The surface this antibody covers on Xenopus laevis ephrin-A1 is a patch of loops and short helices, bordered by strands, in the receptor-binding domain. It mixes aromatic and polar side chains with charges of both signs.

Target sequence: ERHIVFWNSSNYRFMQEDYTVQVQLNDYLDIVCPYYEEGSVAGHTVERYTLFLVDYEEYETCKPKSKDQVRWECNKPFAPHGPEKFCEKFQKFTPFTLGTEFREGRTYYYISKPIHYHGETCMRLRVHVSGRT

Starting antibody Fv: VH: EVQLVESGGGLVQPGGSLRLSCAASGFTFSTDAMNWVRQAPGKGLEWVGQIRSKAYSYTTHYAESVKGRFTISRDDSKNSLYLQMNSLKTEDTAVYYCARTGKGGSLFFDYWGQGTTVTVSS VL: DIVMTQTPLSLSVTPGQPASISCKSSQSLVDPEGDALLNWVLQKPGQSPQRLIYEASKRDSGVPDRFSGSGSGTDFTLKISRVEAEDVGVYYCMQGIIPYTFGQGTKLEIK

A model of the two together, with the target as the first chain:
Amino acid sequence: ERHIVFWNSSNYRFMQEDYTVQVQLNDYLDIVCPYYEEGSVAGHTVERYTLFLVDYEEYETCKPKSKDQVRWECNKPFAPHGPEKFCEKFQKFTPFTLGTEFREGRTYYYISKPIHYHGETCMRLRVHVSGRT
Amino acid sequence: EVQLVESGGGLVQPGGSLRLSCAASGFTFSTDAMNWVRQAPGKGLEWVGQIRSKAYSYTTHYAESVKGRFTISRDDSKNSLYLQMNSLKTEDTAVYYCARTGKGGSLFFDYWGQGTTVTVSS
Amino acid sequence: DIVMTQTPLSLSVTPGQPASISCKSSQSLVDPEGDALLNWVLQKPGQSPQRLIYEASKRDSGVPDRFSGSGSGTDFTLKISRVEAEDVGVYYCMQGIIPYTFGQGTKLEIK
Repeated sequence: ERHIVFWNSSNYRFMQEDYTVQVQLNDYLDIVCPYYEEGSVAGHTVERYTLFLVDYEEYETCKPKSKDQVRWECNKPFAPHGPEKFCEKFQKFTPFTLGTEFREGRTYYYISKPIHYHGETCMRLRVHVSGRT
Repeated sequence: EVQLVESGGGLVQPGGSLRLSCAASGFTFSTDAMNWVRQAPGKGLEWVGQIRSKAYSYTTHYAESVKGRFTISRDDSKNSLYLQMNSLKTEDTAVYYCARTGKGGSLFFDYWGQGTTVTVSS
Repeated sequence: DIVMTQTPLSLSVTPGQPASISCKSSQSLVDPEGDALLNWVLQKPGQSPQRLIYEASKRDSGVPDRFSGSGSGTDFTLKISRVEAEDVGVYYCMQGIIPYTFGQGTKLEIK
């Protein structure tokens, strides 16, 4: 199954104190970056974000401990072919997997920081992974 | 049991100031967004403003009708929400409620206080 | 600001009969994940408001199943299948996009 999160301040879900997406193991999450028609907004209102996969302490404080935790960058808000989209698959580690292992029954935390002060100071998302039913 | 109790209402002249308080109990106040909503006599409900939790840097939002005149604050150590009202107008006369923003995907008020009455008249 | 328009503004109903209240928004209240940011609130005489329905159709805890909410986009409806004396009061729809706004209210009375 595929899940979608629109990563911008106009997504009202980010006004929740506990925005959480429920996924099953091996589901996909598509993160859709901010996107604008050319000339439709003032430059200072354009949102650009660095997204991090973090632990709970970093999620609570919104302070990633290392730049190596950068997961994606939303930095092409006027791309000619539509919004940037980044996909996460919530799969277990295998001998051939070089990425992050995801396990059922666990919650994973994402935060964003604005690029050069273009956007909200912090946006937070929880992803809870359950087993297939 | 969740309880929200407003206080500080009274009679005040136009141009005056008044500070309302809301005492919260029965939940973890420090992790919730809190709101003020008012109701003029014989009229409907009007949202006044919101303050978010410490995790969101206590960010505030206001209705246009009160922006620049009203300030929402909170003291998490006292489980208290405040509304500072300055430059009061007769149209600010209302019962003022505090309300908690709901959780679990809802951005709506799940618990309301009993209200405190503000009367602005000369 | 999103304008919320309720109809009717007043409703007088014989006990046991159904009631229906309409709420229309000036723009879509459906979030990107498909959930409607629309609540129904009841203010009984002399009381503070209380939530009945959230996300357009989900009943709050303790709300009898004779209350149902429906709708999507800009058009929403609250239905009471069998009105009882305890249902009197003013019903408001409200939307969850800052700045939050309410409909004008619908006063429900018993004939």

All structures and outcomes here come from computational prediction, and none has been measured. Binder residues carry H: or L: for the heavy or light chain, while target residues have no prefix. Numbering runs sequentially along each chain.

At the start, H:A33, H:R52, H:S53 and H:Y56 gather around the target's E17, and the light chain meets Y12 and R13. Each step alters the best design so far, the incumbent.

Step 1. What does H:G105T do to binding?

Prediction: Binding is reduced. The glycine, in CDR-H3, only grazes Q16. Threonine adds a branched side chain and restricts the backbone, but this variant has no reliable modelled pose, so contacts cannot explain the loss. The starting design stays.

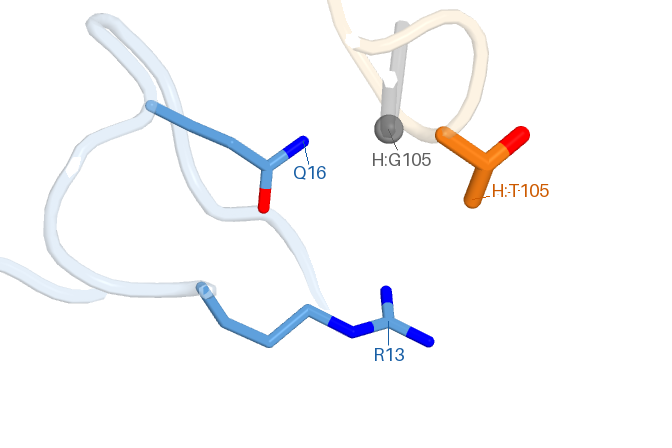
H:G105T near R13 and Q16, with the old side chain in gray, the new one in orange and target residues in blue. Only one of the repeated predictions is pictured each time, with dashes for its possible hydrogen bonds; the description keeps to bonds found in a majority of the models.

Step 2. Following H:K103F, how does the binder compare with the incumbent?

Prediction: It probably binds worse. This CDR-H3 lysine sits just within reach of D18, and with phenylalanine the complex cannot be placed with confidence. Losing a positive charge near an acid may be the cost. The change is dropped.

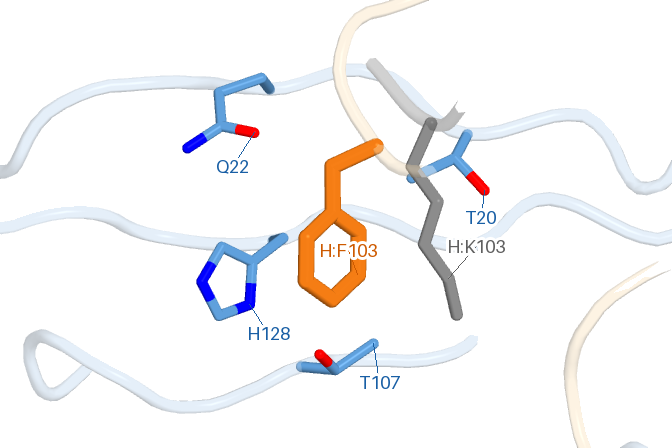
H:K103F with T20, Q22, T107 and H128, the old binder overlaid on the new pose.

Step 3. Is H:A55S + H:G105N likely to harm binding?

Prediction: No, it is likely neutral. In CDR-H2, serine keeps the alanine's backbone hydrogen bond to R124 and adds a hydrogen bond to E60. The asparagine only brushes R13, Q16 and T20, while H:L107 loses its packing against M15. Gains and losses may cancel, and the incumbent stands.

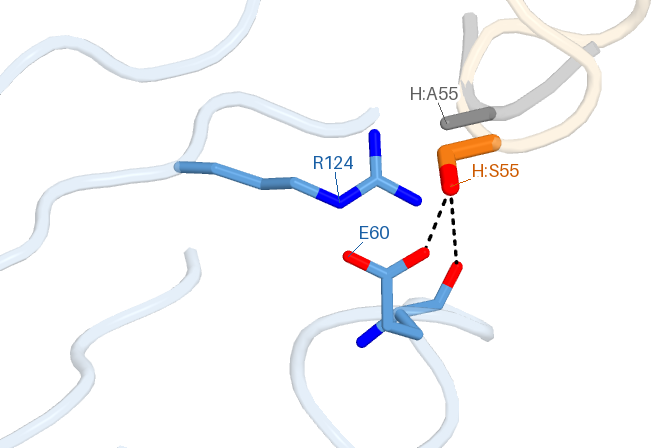
H:A55S beside E60 and R124.

Step 4. Is H:S53R + H:G104Q + H:S106P harmful or helpful?

Prediction: Helpful, apparently. H:S53, in CDR-H2, hydrogen bonds to E17 through both backbone and side chain. Arginine keeps the backbone bond and forms salt bridges with E17, D18 and E60, its long, positive side chain suiting this acidic cluster. In CDR-H3, H:Q104 finds no lasting partner where glycine grazed D18, and H:P106 rests against Q16 where serine had no steady contact.

The neighbours adjust too. H:R52 gives up its E17 salt bridge and M15 packing to lie against E17, H:A55 meets E60, and H:Y56 bonds to the D18 backbone. This step alone cannot divide the credit, and all three changes carry forward.

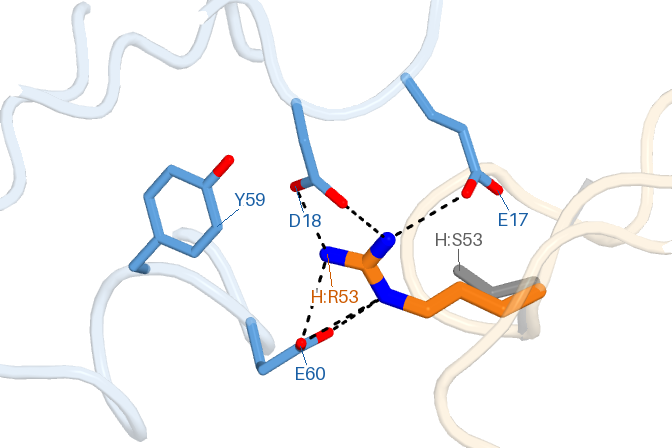
H:S53R among E17, D18, Y59 and E60, the old binder overlaid on the new pose.

Step 5. Does H:A33Y sacrifice binding strength?

Prediction: Yes, a great deal of it. This CDR-H1 alanine nestles against E17 and hydrogen bonds to it through the backbone. With tyrosine, no dependable pose emerges, which suggests there is too little room for a large ring. Alanine stays.

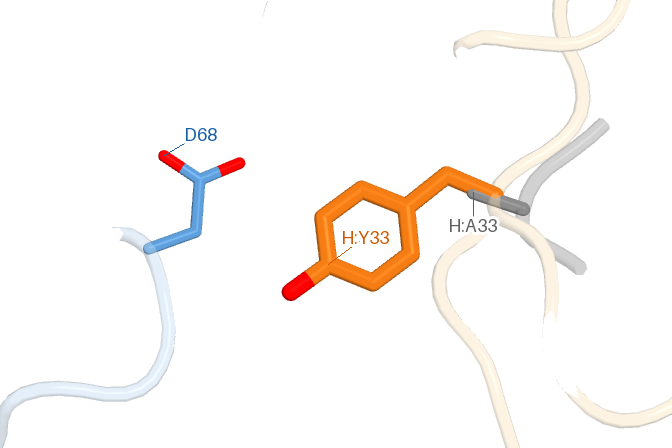
H:A33Y with D68, the old binder overlaid on the new pose.

Step 6. With L:I97L, would the binder hold the target more firmly?

Prediction: No, probably less firmly. Both isomers lie against Y12 from CDR-L3. The backbone hydrogen bond from neighbouring L:G96 to Q16 disappears, although H:R53 and H:K103 gain packing against the acids. The altered branching may nudge the loop, but the contacts give no clear explanation. Isoleucine is kept.

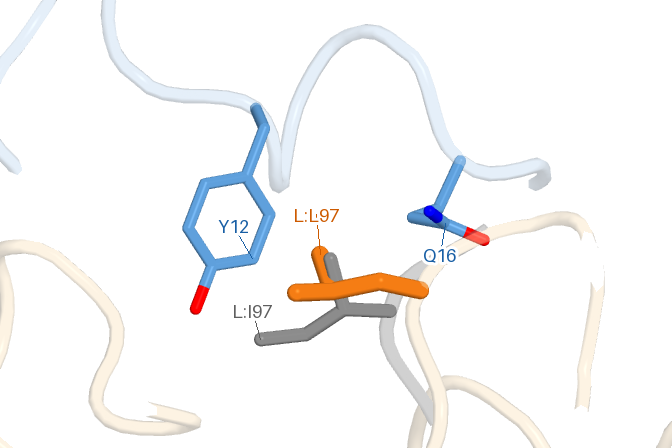
L:I97L beside Y12 and Q16.

Step 7. What is the consequence of H:R53S for binding?

Prediction: Binding is greatly reduced. Restoring serine removes the side chain that bridges E17, D18 and E60, and the pose becomes uncertain. Because H:Q104 and H:P106 remain, this isolates the arginine and implies that the incumbent relies heavily on it. H:R53 stays.

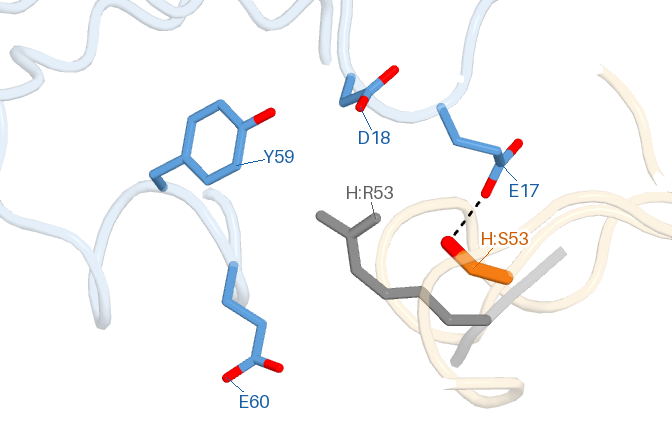
H:R53S among E17, D18, Y59 and E60.

Step 8. How does H:A33K + H:A55N compare with the incumbent?

Prediction: It binds far worse. H:A33 sits against E17, while H:A55 touches E60 and bonds through its backbone to R124. The variant has no trustworthy pose. Lysine might seem a good partner for E17, but it may crowd the site, as proposed for tyrosine. The asparagine could also be responsible, and both changes are discarded.

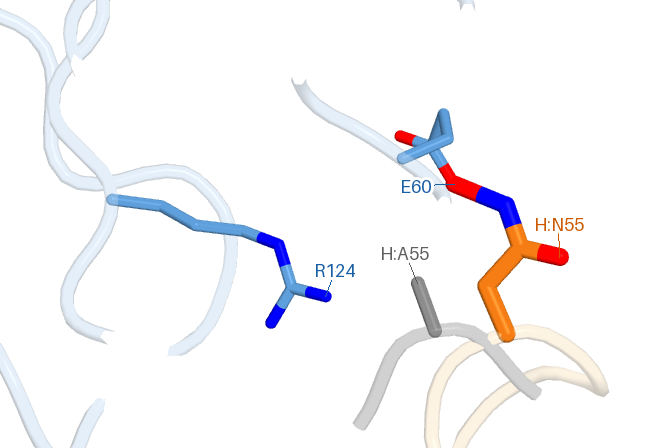
H:A55N beside E60 and R124.

Step 9. Is L:V30L likely to be harmful to binding?

Prediction: No, likely neutral. This CDR-L1 valine makes only glancing contact with Y12. The leucine variant gains a backbone hydrogen bond to Y12, and H:R52 and H:R53 pick up contacts along M15, Q16 and E17. The larger side chain has no partner of its own, which may be why so little changes. The incumbent remains.

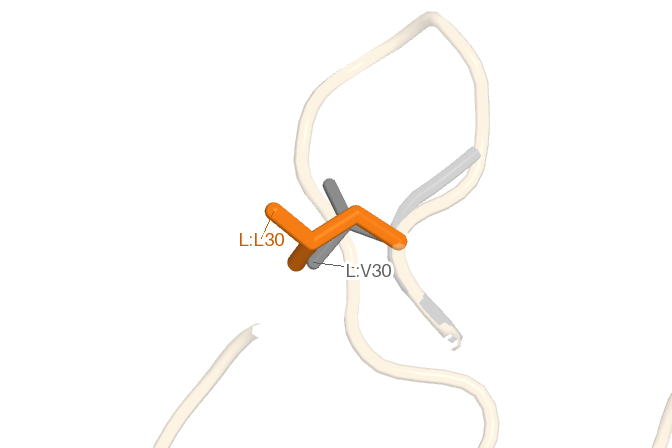
L:V30L, with no target residue close enough to be drawn.

Step 10. On the present incumbent, is H:K103F harmful or helpful?

Prediction: Harmful, apparently. The lysine now forms a salt bridge with D18. Phenylalanine instead leans on T20 and R126 and makes a backbone hydrogen bond to Q22. Some contacts appear elsewhere, but H:R53 loses its salt bridge and backbone bond to E17, and H:A55 loses its bond to R124. The new packing seems a poor trade for a disturbed grip on the acids, so lysine is retained.

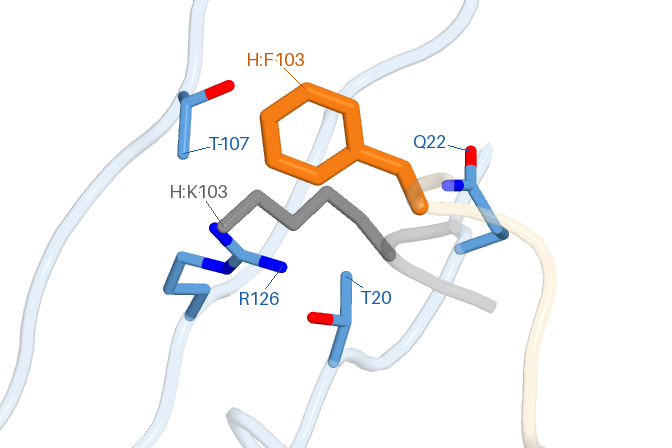
H:K103F with T20, Q22, T107 and R126, the old binder overlaid on the new pose.

Step 11. Does H:L107E sacrifice binding strength?

Prediction: No, strength improves. Although this CDR-H3 leucine touches the target in the starting design, it has no consistent contact in the incumbent. Glutamate settles against Q16. A polar side chain may suit that neighbour better, though no new salt bridge appears to explain the gain. H:E107 carries forward.

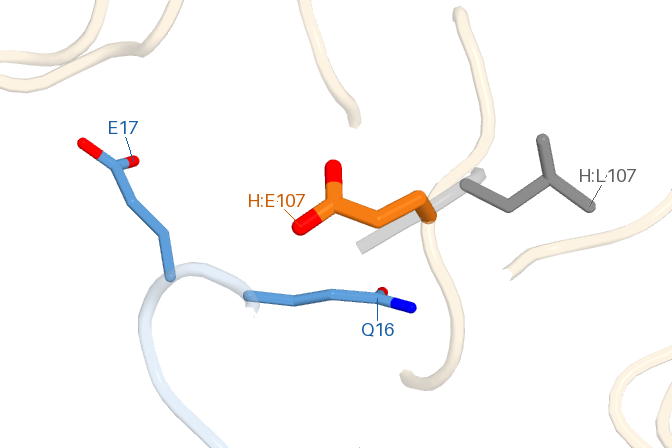
H:L107E beside Q16 and E17.

Step 12. Would H:A55S + H:G105T give a firmer hold on the target?

Prediction: Yes, a firmer one. Serine adds a hydrogen bond to E60 while preserving the alanine's packing there and its backbone bond to R124. Threonine reaches T20, where glycine had no stable contact, and H:R52 loses its packing against Q16.

On the starting design, H:G105T alone is unfavorable and H:A55S is part of a neutral pair. The intervening changes may have repositioned CDR-H3, or these two may work together. Neither earns separate credit, and both join the incumbent.

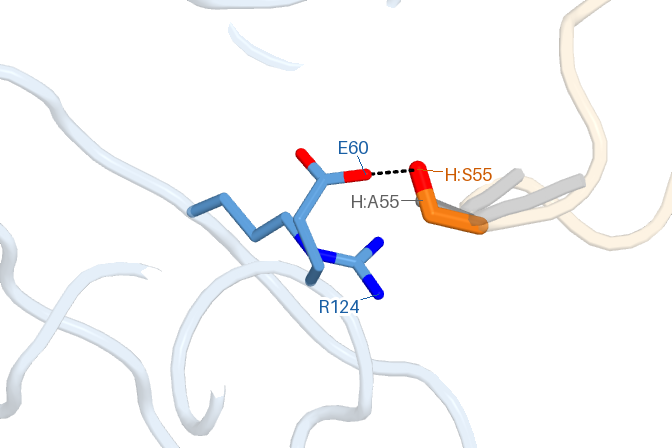
H:A55S with E60 and R124.

Step 13. What does L:E33Y mean for binding?

Prediction: Binding is slightly enhanced. In the incumbent, this CDR-L1 glutamate touches I4 and hydrogen bonds to Y19. Tyrosine lies against F6, N8 and N11 and hydrogen bonds to N8 and S10, a plausible fit for a ring with a polar tip. H:T105, H:E107 and L:D31 also gain contacts, but L:P32 loses F6 and N11, perhaps limiting the benefit. The change is kept.

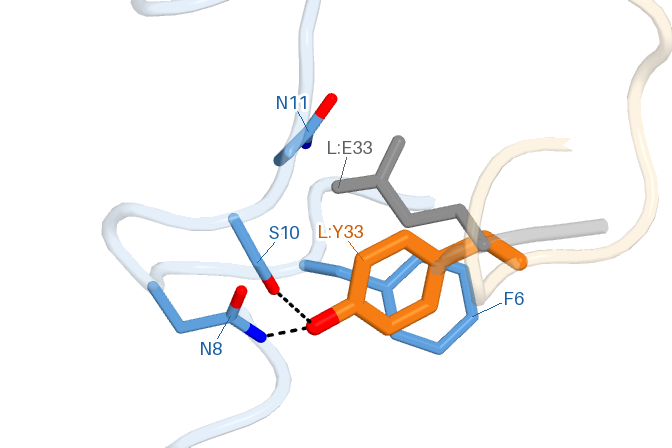
L:E33Y with F6, N8, S10 and N11, the old binder overlaid on the new pose.

Step 14. Following H:R53S + L:Y33E, how does the binder compare with the incumbent?

Prediction: It binds far worse. Serine still hydrogen bonds to E17, but the arginine's salt bridges to E17, D18 and E60 are gone. Glutamate exchanges the tyrosine's contacts for packing against I4 and F6, a salt bridge with R13 and a hydrogen bond to Y19. Given the large effect in step 7 and the slight one in step 13, the arginine probably accounts for most of the loss. Neither reversal is adopted.

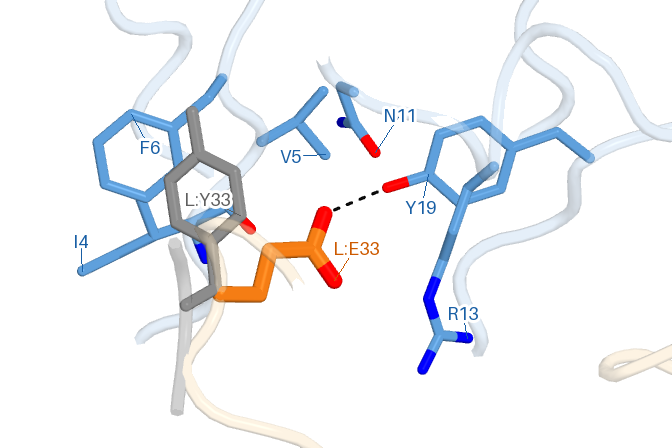
L:Y33E with I4, F6, R13 and Y19, the old binder overlaid on the new pose.

Step 15. Is L:Y33Q likely to harm binding?

Prediction: No, it is likely neutral. Glutamine leaves N8 and S10, lies along I4, V5 and F6, and hydrogen bonds to N11, Y19 and the F6 backbone. L:P32 regains F6 and N11, while H:T105 loses R13 and H:E107 loses Q16. One set of contacts appears to substitute for another, and tyrosine stays.

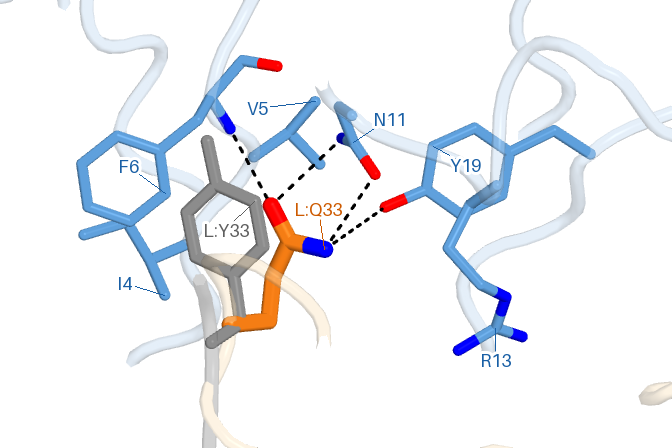
L:Y33Q with I4, V5, F6, N11 and Y19, the old binder overlaid on the new pose.

The best design is the one from step 13, carrying H:S53R + H:A55S + H:G104Q + H:G105T + H:S106P + H:L107E + L:E33Y. It is predicted to bind far better than the start, with moderate confidence in the modelled interface.

Final sequence: VH: EVQLVESGGGLVQPGGSLRLSCAASGFTFSTDAMNWVRQAPGKGLEWVGQIRRKSYSYTTHYAESVKGRFTISRDDSKNSLYLQMNSLKTEDTAVYYCARTGKQTPEFFDYWGQGTTVTVSS VL: DIVMTQTPLSLSVTPGQPASISCKSSQSLVDPYGDALLNWVLQKPGQSPQRLIYEASKRDSGVPDRFSGSGSGTDFTLKISRVEAEDVGVYYCMQGIIPYTFGQGTKLEIK

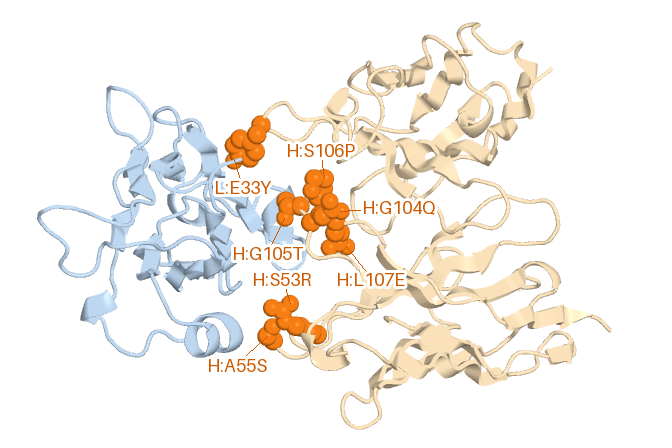
The whole final complex, with the target in pale blue, the binder in pale orange and side chains that differ from the start as orange spheres.

Above all, the predictions favor a long, positive side chain facing E17, D18 and E60. H:R53 supplies it, supported by H:K103 against D18 and by H:R52, H:Y56 and a small H:A33 around E17. They also favor H:E107 beside Q16 and, as a pair in this setting, the small hydroxyl-bearing H:S55 and H:T105 near E60 and T20. H:Q104 and H:P106 are never tested alone, so their value is unknown.

On the light chain, the favored design meets R13 with the acids L:D31, L:D35 and L:E55, and Y12 with the hydrophobic L:L37. Near F6 and N11, an uncharged side chain that can both pack and hydrogen bond is mildly preferred, with L:Y33 and L:Q33 about equal.

The predictions argue against shortening H:R53 to serine, adding bulk at H:A33, trading the charge of H:K103 for an aromatic ring and, less certainly, replacing L:I97 with leucine. They favor keeping the acidic cluster engaged over collecting extra contacts around its edge.